Biochemist: The target is a haloacid dehalogenase from Verrucomicrobiota: MPPPIRAVIFDFDGLIVDTESTGYHTWREIFDQHGHELPLERYAQAVGTDFITGSYDPRRDLEQLTSREFDWDAVEMQRKTHENELRKHLQLLPGVADRLQEAATLGLRIAIASSSPRVWINSWMDQLGLHDHFHHISTVDDTGKVKPDPSLFLHAAEKLGVAPEEAVIFEDSLNGLRAAMAAGIRCIVAPGPMTRHLDFTGAWKRVSSLAEVSLRELI

The starting minibinder is: GMREKIRELQKMSDEELFKLLKKHVEKHFPDDLDILDSYYFASFLWDMFFAFKAFRDFLDNSDFSEEELQEKVDKFFEDIVGEVKTFIKRARQ

A model of the two together, with the target as the first chain:
């Protein structure tokens, strides 16, 4: 007899907002400018599991493809400036606004748990007007550890005053799923373009977007 | 004072300002230049740079006292250093 769900914990990057596809889009443009295609799968395979320790470097890739050297300081300045402009127009991913409203209507406790810096998360909260939707925001600044370590999710559950069995996690990544499993918290995965090719065995449910989820049916 | 320094930062080009941020970070982490030169760190630092520009604009448009401005600026750079420490720790795992 599973305990009722009392809390929902959201990842941020790739789950609430697609902050990752803009990197692919701007790199694809650079490859196109130099006569080469950059397939999504090539970019995503190197990034989609743990980009901090990943080996893919699009700079090196393009140098090898073209046999040229580049002024990467200048190229990256222009690319990141363009990416930042694209990010100003990003919106909540499908179903996210509805799930936040549904969770509030059902009286659930709501948190973010993210491996991203607090400075980054706060800037998005300002841009999207989301500060009032979350009872707590856990970042790596709180735990000193990142996914796949369970500490971020356990910290969020503790701050919400719920046991791990009383929470559900929304995630889009393998490291996030692994952290959820290690925390003993049920995880619904909604993989995005960068992660949908991966194996999410161990997820409680897999959906194409949060529009497919009903929190009322889960409590 | 601090408000005049913030106004001077508003006059710098993005390139000049990014180089200033990068130099500040490298000064705090002299033993980690191998990580600081990586593509992934560069991408992270650019994201922090755009957060810094938003923060600078916020302070310039505020009516905070000089003491409040100094406190907020100190806190922001402490947060940046802390986040770089975390990046380095993750990269060495």
């Amino acid at each position: 007899m599973p305990p009722p769900i009392r809390a929902v914990i959201f990842d941020f990057d790739g789950l609430i907002v697609d902050t990752e596809s803009t990197g692919y889009h701007t790199w694809r443009e650079i490859f196109d400018q130099h006569g080469h295609e950059l397939p999504l799968e090539r970019y995503a395979q190197a990034v989609g599991t743990d980009f901090i320790t990943g080996s893919y470097d699009p700079r090196r890739d393009l140098e090898q493809l073209t046999s040229r050297e580049f002024d990467w300081d200048a190229v990256e300045m222009q690319r990141k400036t363009h990416e930042n402009e694209l990010r100003k127009h990003l919106q909540l991913l499908p179903g996210v606004a509805d799930r936040l409203q549904e969770a509030a209507t059902l009286g659930l406790r709501i948190a973010i748990a993210s491996s991203s810096p607090r400075v980054w998360i706060n800037s998005w909260m300002d841009q999207l007007g989301l500060h009032d939707h979350f009872h707590h925001i856990s970042t790596v600044d709180d735990t000193g550890k990142v996914k796949p370590d369970p500490s971020l999710f356990l910290h969020a559950a503790e701050k919400l005053g719920v046991a791990p069995e009383e929470a559900v996690i929304f995630e889009d990544s393998l490291n996030g799923l692994r952290a959820a499993m290690a925390a003993g918290i049920r995880c619904i995965v909604a993989p995005g373009p960068m992660t949908r090719h991966l194996d999410f065995t161990g997820a409680w449910k897999r959906v194409s977007s949060l529009a497919e989820v009903s929190l009322r049916e889960l409590i | 004072g601090m408000r005049e320094k913030i106004r001077e930062l508003q006059k710098m080009s993005d390139e000049e300002l990014f180089k200033l941020l990068k130099k500040h970070v490298e000064k705090h982490f002299p033993d980690d230049l191998d990580i600081l030169d990586s593509y992934y760190f560069a991408s992270f630092l650019w994201d922090m740079f755009f957060a810094f520009k938003a923060f600078r604009d916020f302070l310039d448009n505020s009516d905070f006292s000089e003491e409040e401005l100094q406190e907020k600026v100190d806190k922001f750079f402490e947060d940046i250093v802390g986040e770089v420490k975390t990046f380095i720790k993750r990269a060495r795992q």

Structural biologist: All the structures and binding outcomes we discuss are computed predictions, not measurements.

Biochemist: What does p.Trp46Gln/p.Lys89His do to the binder?

Structural biologist: Trp46, in binder helix 4, rests against the target's Met77 and Lys80, while Lys89 in helix 5 has no lasting contact. Predicted affinity is lower, so the starting design remains our template. Gln46 keeps both neighbours but probably covers them less well than a broad indole ring, though the two changes cannot be separated.

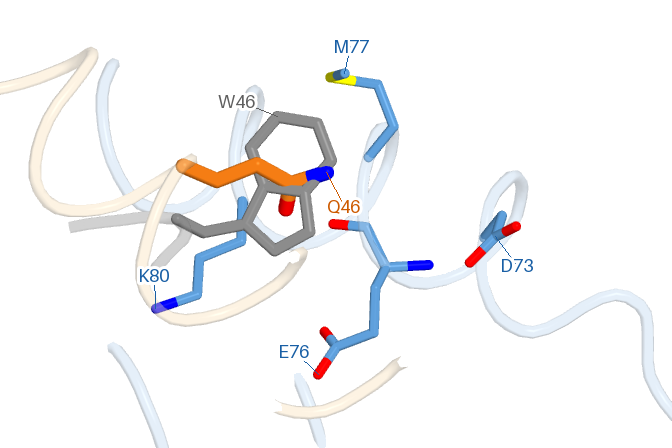
The p.Trp46Gln site with target Met77 and Lys80; the old side chain is gray, the new one orange and target residues blue. These views use one predicted model apiece and draw its polar contacts as dashes; only those that persist from model to model count as bonds in the text.

Biochemist: And p.Phe50Leu?

Structural biologist: Phe50, on helix 4, lies against target Lys80, Thr81 and Asn84. The predicted effect is strongly negative. No reliable binding pose emerges, suggesting that the smaller leucine cannot replace the ring's flat packing surface.

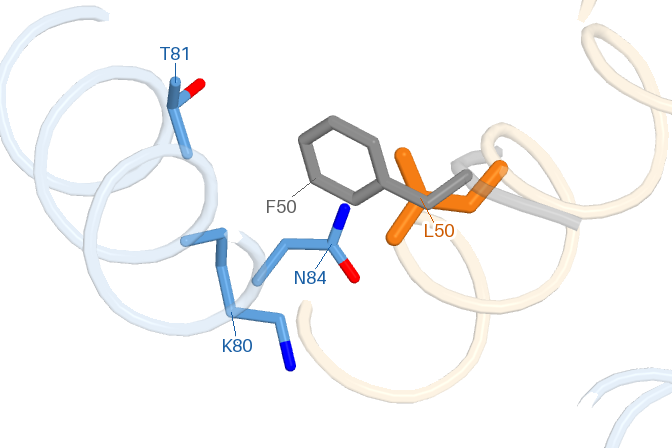
The p.Phe50Leu site with target Lys80, Thr81 and Asn84.

Biochemist: What about p.Asp47Leu?

Structural biologist: Asp47, also on helix 4, forms salt bridges with target Lys80 and Arg87 and touches Trp120, although the target's like-charged Glu83 is close. This variant is expected to be a weaker binder. Leucine contacts target Pro117 and Trp120, but nonpolar packing apparently cannot repay the lost charge pairing.

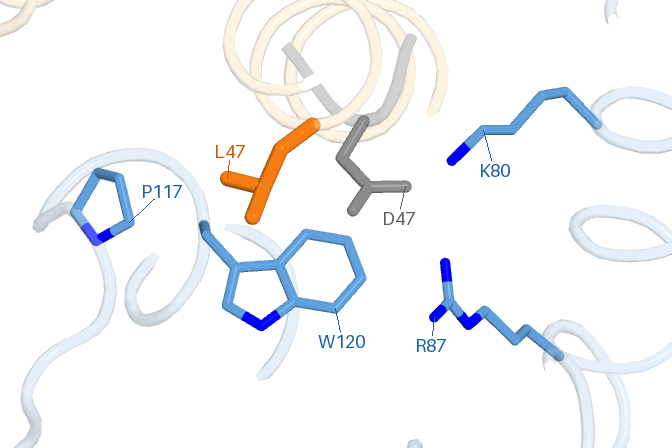
The p.Asp47Leu site with target Lys80, Arg87, Pro117 and Trp120.

Biochemist: How does p.Tyr40Arg fare?

Structural biologist: Tyr40 in helix 4 meets a target loop, touching Phe51 and Gly54 and hydrogen bonding to the Tyr56 backbone. Predicted affinity is essentially unchanged, and the template stays. Arginine bonds to the backbone at those same residues and leans on Phe51 and Ile52, plausibly an even trade.

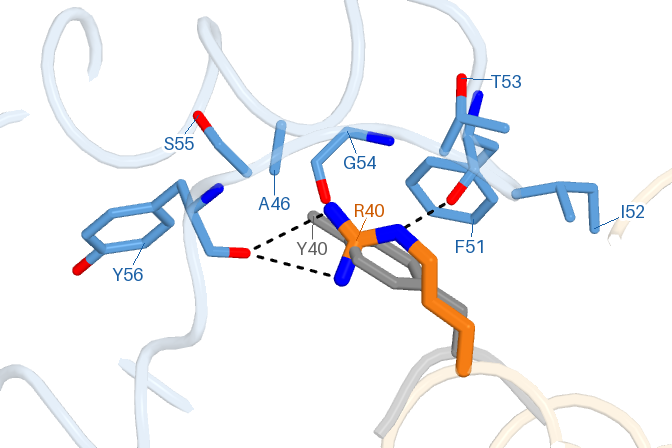
The p.Tyr40Arg site with target Phe51, Ile52, Gly54 and Tyr56.

Biochemist: The next step is p.Phe50Ile. What happens?

Structural biologist: This replaces the ring lying on target Lys80, Thr81 and Asn84, and predicted affinity is far lower. As with leucine, the binder cannot be placed with confidence, so hydrophobicity alone seems insufficient here.

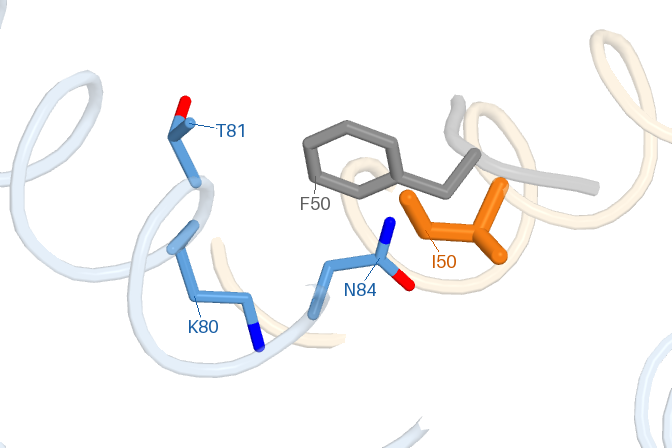
The p.Phe50Ile site with target Lys80, Thr81 and Asn84.

Biochemist: And p.Met48Ile/p.Arg90Pro?

Structural biologist: Met48 in helix 4 contacts target Pro117 and Val119, and Arg90 in helix 5 reaches target Val146. Together, the predicted effect is negative. Ile48 only grazes Val119, and Pro90 has no stable partner. Isoleucine's shorter reach, proline's tendency to disrupt helices, or both could be responsible.

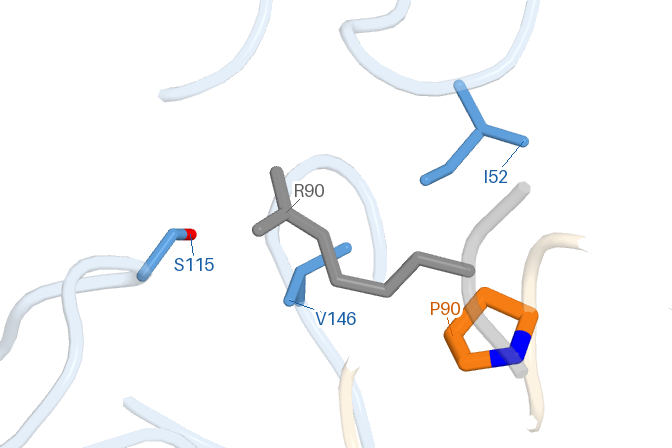
The p.Arg90Pro site with target Ile52, Ser115 and Val146.

Biochemist: What comes of p.Phe49Val?

Structural biologist: Phe49 sits in helix 4 without any persistent target contact. The variant is expected to be a much stronger binder and becomes the template. Val49 merely brushes target Asn84, but the pose shifts. Binder Asp14 now meets target Thr81, binder Tyr39 meets target Glu76, and binder Trp46 gains a backbone hydrogen bond with target Asn84, while binder Phe50 leaves target Lys80 and Thr81. Valine's own contact explains little; perhaps removing bulk lets the binder settle differently.

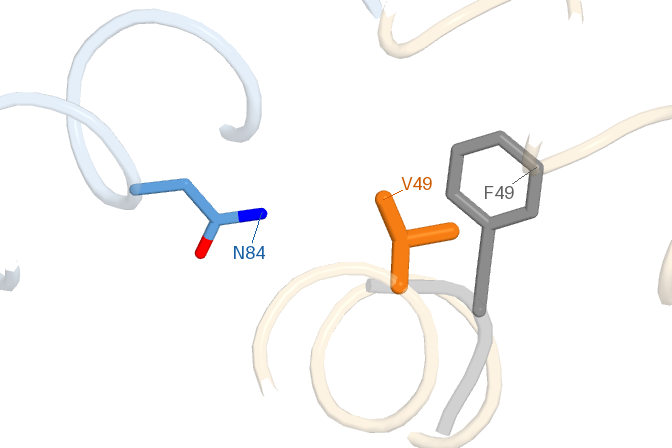
The p.Phe49Val site with target Asn84.

Biochemist: On that template, what does p.Asp47Gly/p.Glu83Gln do?

Structural biologist: Asp47 still pairs with target Lys80 and Arg87. The binder's Glu83, in helix 5, touches target Pro117 and Val119, bonds to the backbone of Arg118 and Val119, and lies near the like-charged Asp141. Predicted affinity is much lower, with no dependable pose. Losing the salt bridges is a likely cause, although glutamine may contribute.

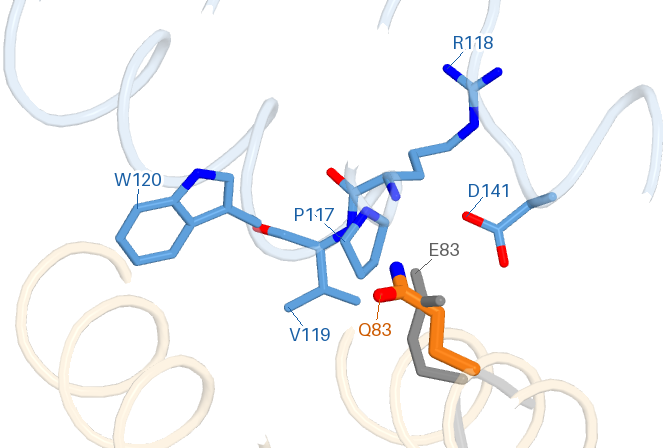
The p.Glu83Gln change laid onto the template's pose, with target Pro117, Arg118, Val119 and Asp141.

Biochemist: And p.Asp47Gly/p.Ala91Leu?

Structural biologist: Here the salt-bridging aspartate changes along with Ala91, a helix 5 residue with no regular target partner. The predicted effect is again strongly negative. Leu91 finds no partner either, and Gly47 scarcely reaches target Arg87 and Trp120. Suspicion falls on glycine, which removes the charge and may loosen the helix, but this step does not isolate it.

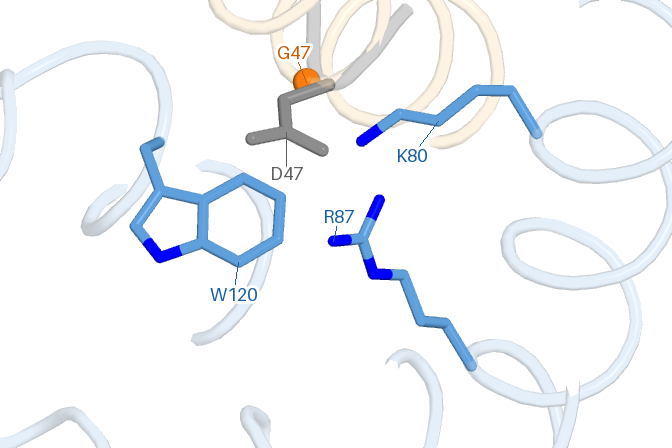
The p.Asp47Gly site with target Lys80, Arg87 and Trp120.

Biochemist: What about p.Asp47Phe/p.Ala51Tyr?

Structural biologist: Asp47 bridges to target Lys80 and Arg87, while binder Ala51, a helical turn away, lightly touches target Val119 and Ser123. This is expected to be a far weaker binder. There is no trustworthy pose to inspect, but two large rings may crowd the interface while sacrificing the salt bridges.

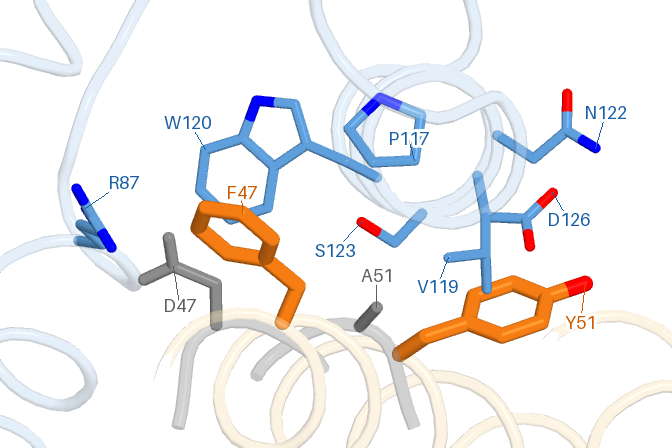
The p.Asp47Phe/p.Ala51Tyr sites with target Arg87, Val119, Trp120 and Ser123.

Biochemist: How does p.Phe55His/p.Phe58Tyr compare?

Structural biologist: Both helix 4 phenylalanines face target Asp126, Phe55 only glancingly. Predicted affinity is higher, and both changes join the template. His55 hydrogen bonds to Asp126, while Tyr58 rests against Asp126 and target His131. Polar rings probably suit this polar patch better, though neither change can take sole credit.

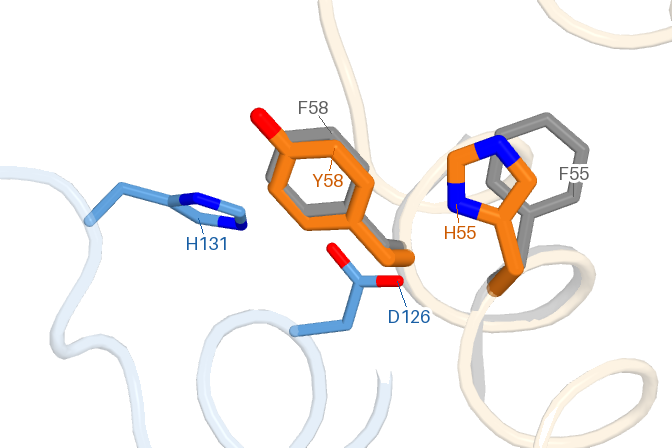
The p.Phe55His/p.Phe58Tyr sites with target Asp126 and His131.

Biochemist: And p.Phe44Trp/p.Glu83Ala?

Structural biologist: Phe44 in helix 4 just skims target Pro117. Binder Glu83 bonds to the backbone of target Arg118 and Val119, close to Asp141. The predicted effect is positive, making this the new template. Trp44 and Ala83 both sit against Pro117, and binder Ile80 gains contact with Val119. Fuller packing, relief of repulsion from Asp141, or both may outweigh the lost hydrogen bonds.

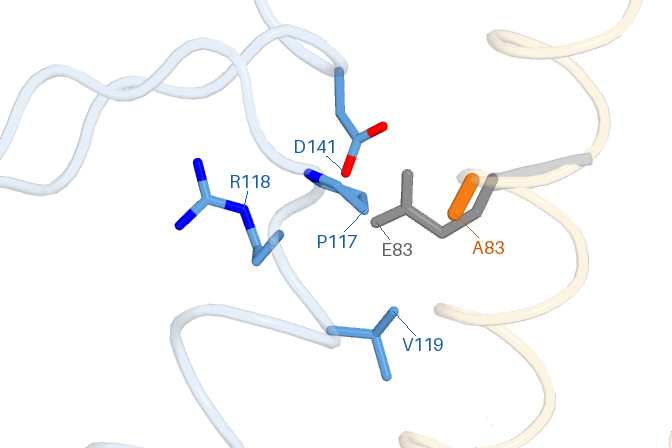
The p.Glu83Ala site with target Pro117, Arg118, Val119 and Asp141.

Biochemist: What happens with p.Asp47Gly/p.His55Leu?

Structural biologist: Asp47 holds its salt bridges to target Lys80 and Arg87, and His55 its hydrogen bond to target Asp126. Predicted affinity is lower. Both replacements make only faint contact; binder Tyr58 also loses target His131, and binder Thr86 its hydrogen bond to target Asp141. Removing polar partners at two sites probably explains the decline.

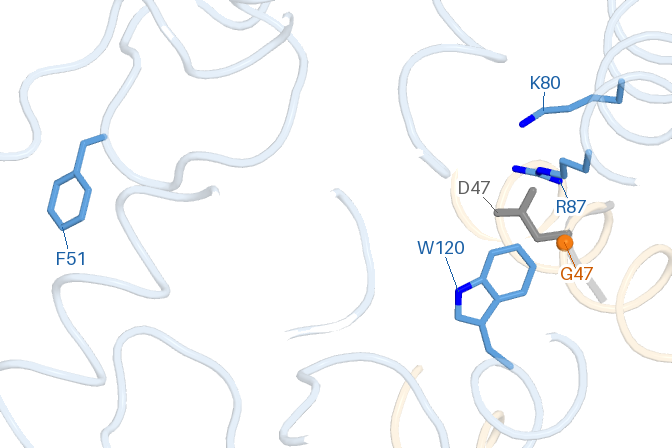
The p.Asp47Gly site with target Phe51, Lys80, Arg87 and Trp120.

Biochemist: What about p.Phe50Gln/p.Ala83Tyr?

Structural biologist: In this template, Phe50 nestles among target Asn84, Arg87, Trp120, Trp124 and Gln127, and Ala83 touches target Pro117. The variant is expected to be a weaker binder. Gln50 hydrogen bonds to Arg87 but loses Trp124 and Gln127. Tyr83 reaches target Val140, while binder Thr86 loses Val140 and Asp141. Lost aromatic packing would fit the earlier Phe50 steps, though tyrosine's bulk may also matter.

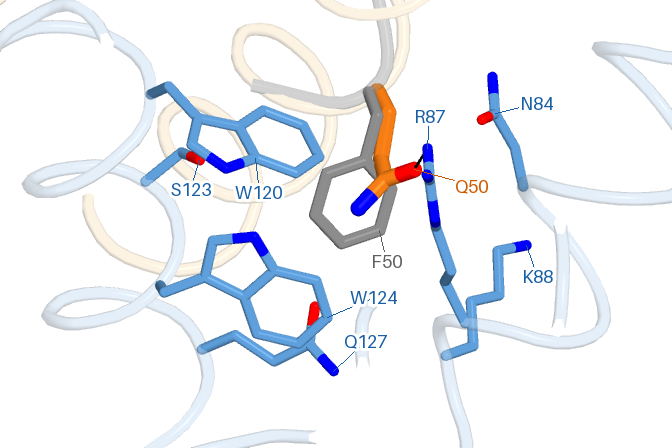
The p.Phe50Gln site with target Asn84, Arg87, Trp120, Trp124 and Gln127.

Biochemist: And p.Tyr39Phe?

Structural biologist: Tyr39 in helix 4 lies against target Arg59 and Glu76. The predicted effect is about neutral, so the template is kept. Phe39 adds target Trp72 to those neighbours, and binder Ser43 bonds to Glu76, but binder Trp44 and Thr86 lose target Pro117 and Asp141, respectively. The gains and losses may cancel.

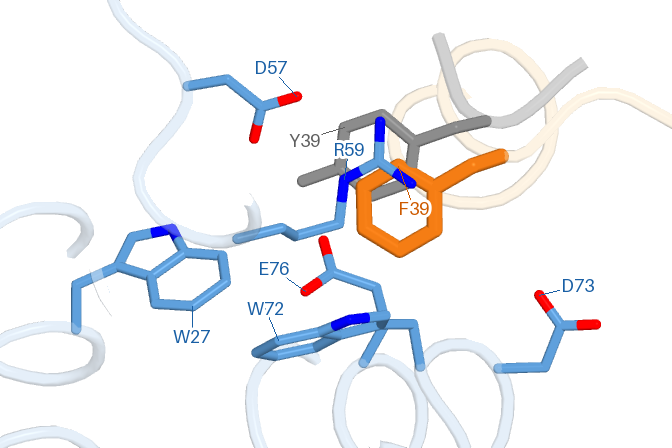
The p.Tyr39Phe site with target Arg59, Trp72 and Glu76.

Biochemist: Which design ranks best overall?

Structural biologist: The one carrying p.Phe44Trp/p.Phe49Val/p.Phe55His/p.Phe58Tyr/p.Glu83Ala, with a confidently modelled interface and far higher predicted affinity than the start: GMREKIRELQKMSDEELFKLLKKHVEKHFPDDLDILDSYYFASWLWDMVFAFKAHRDYLDNSDFSEEELQEKVDKFFEDIVGAVKTFIKRARQ

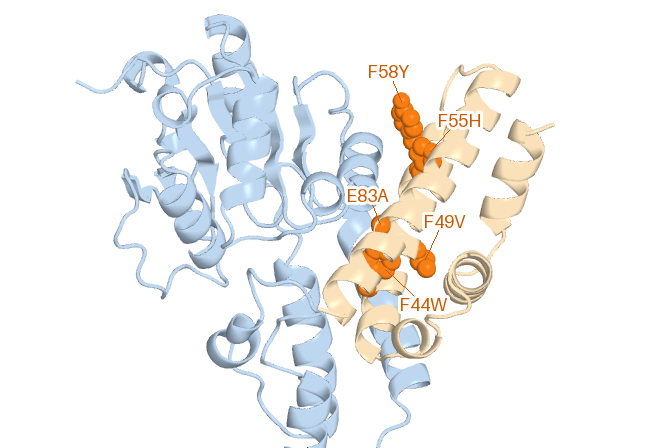
The whole final complex, target pale blue and binder pale orange, with side chains that differ from the start as orange spheres.

Biochemist: So what does this target want from a binder?

Structural biologist: The predictions favor an interface carried by helices 4 and 5. On helix 4, they favor an acidic residue at 47 for target Lys80 and Arg87, an aromatic ring at 50 beside target Trp120 and Trp124, and valine over bulky phenylalanine at 49. Paired changes support polar rings at 55 and 58 near target Asp126, and tryptophan at 44 with alanine at 83 around target Pro117. More tentatively, they support keeping binder Trp46, Met48 and Arg90.

Binder position 39 tolerates phenylalanine, and 40 tolerates arginine. The main things to avoid are stripping the charge from 47, swapping the ring at 50 for an aliphatic chain and, possibly, putting proline into helix 5.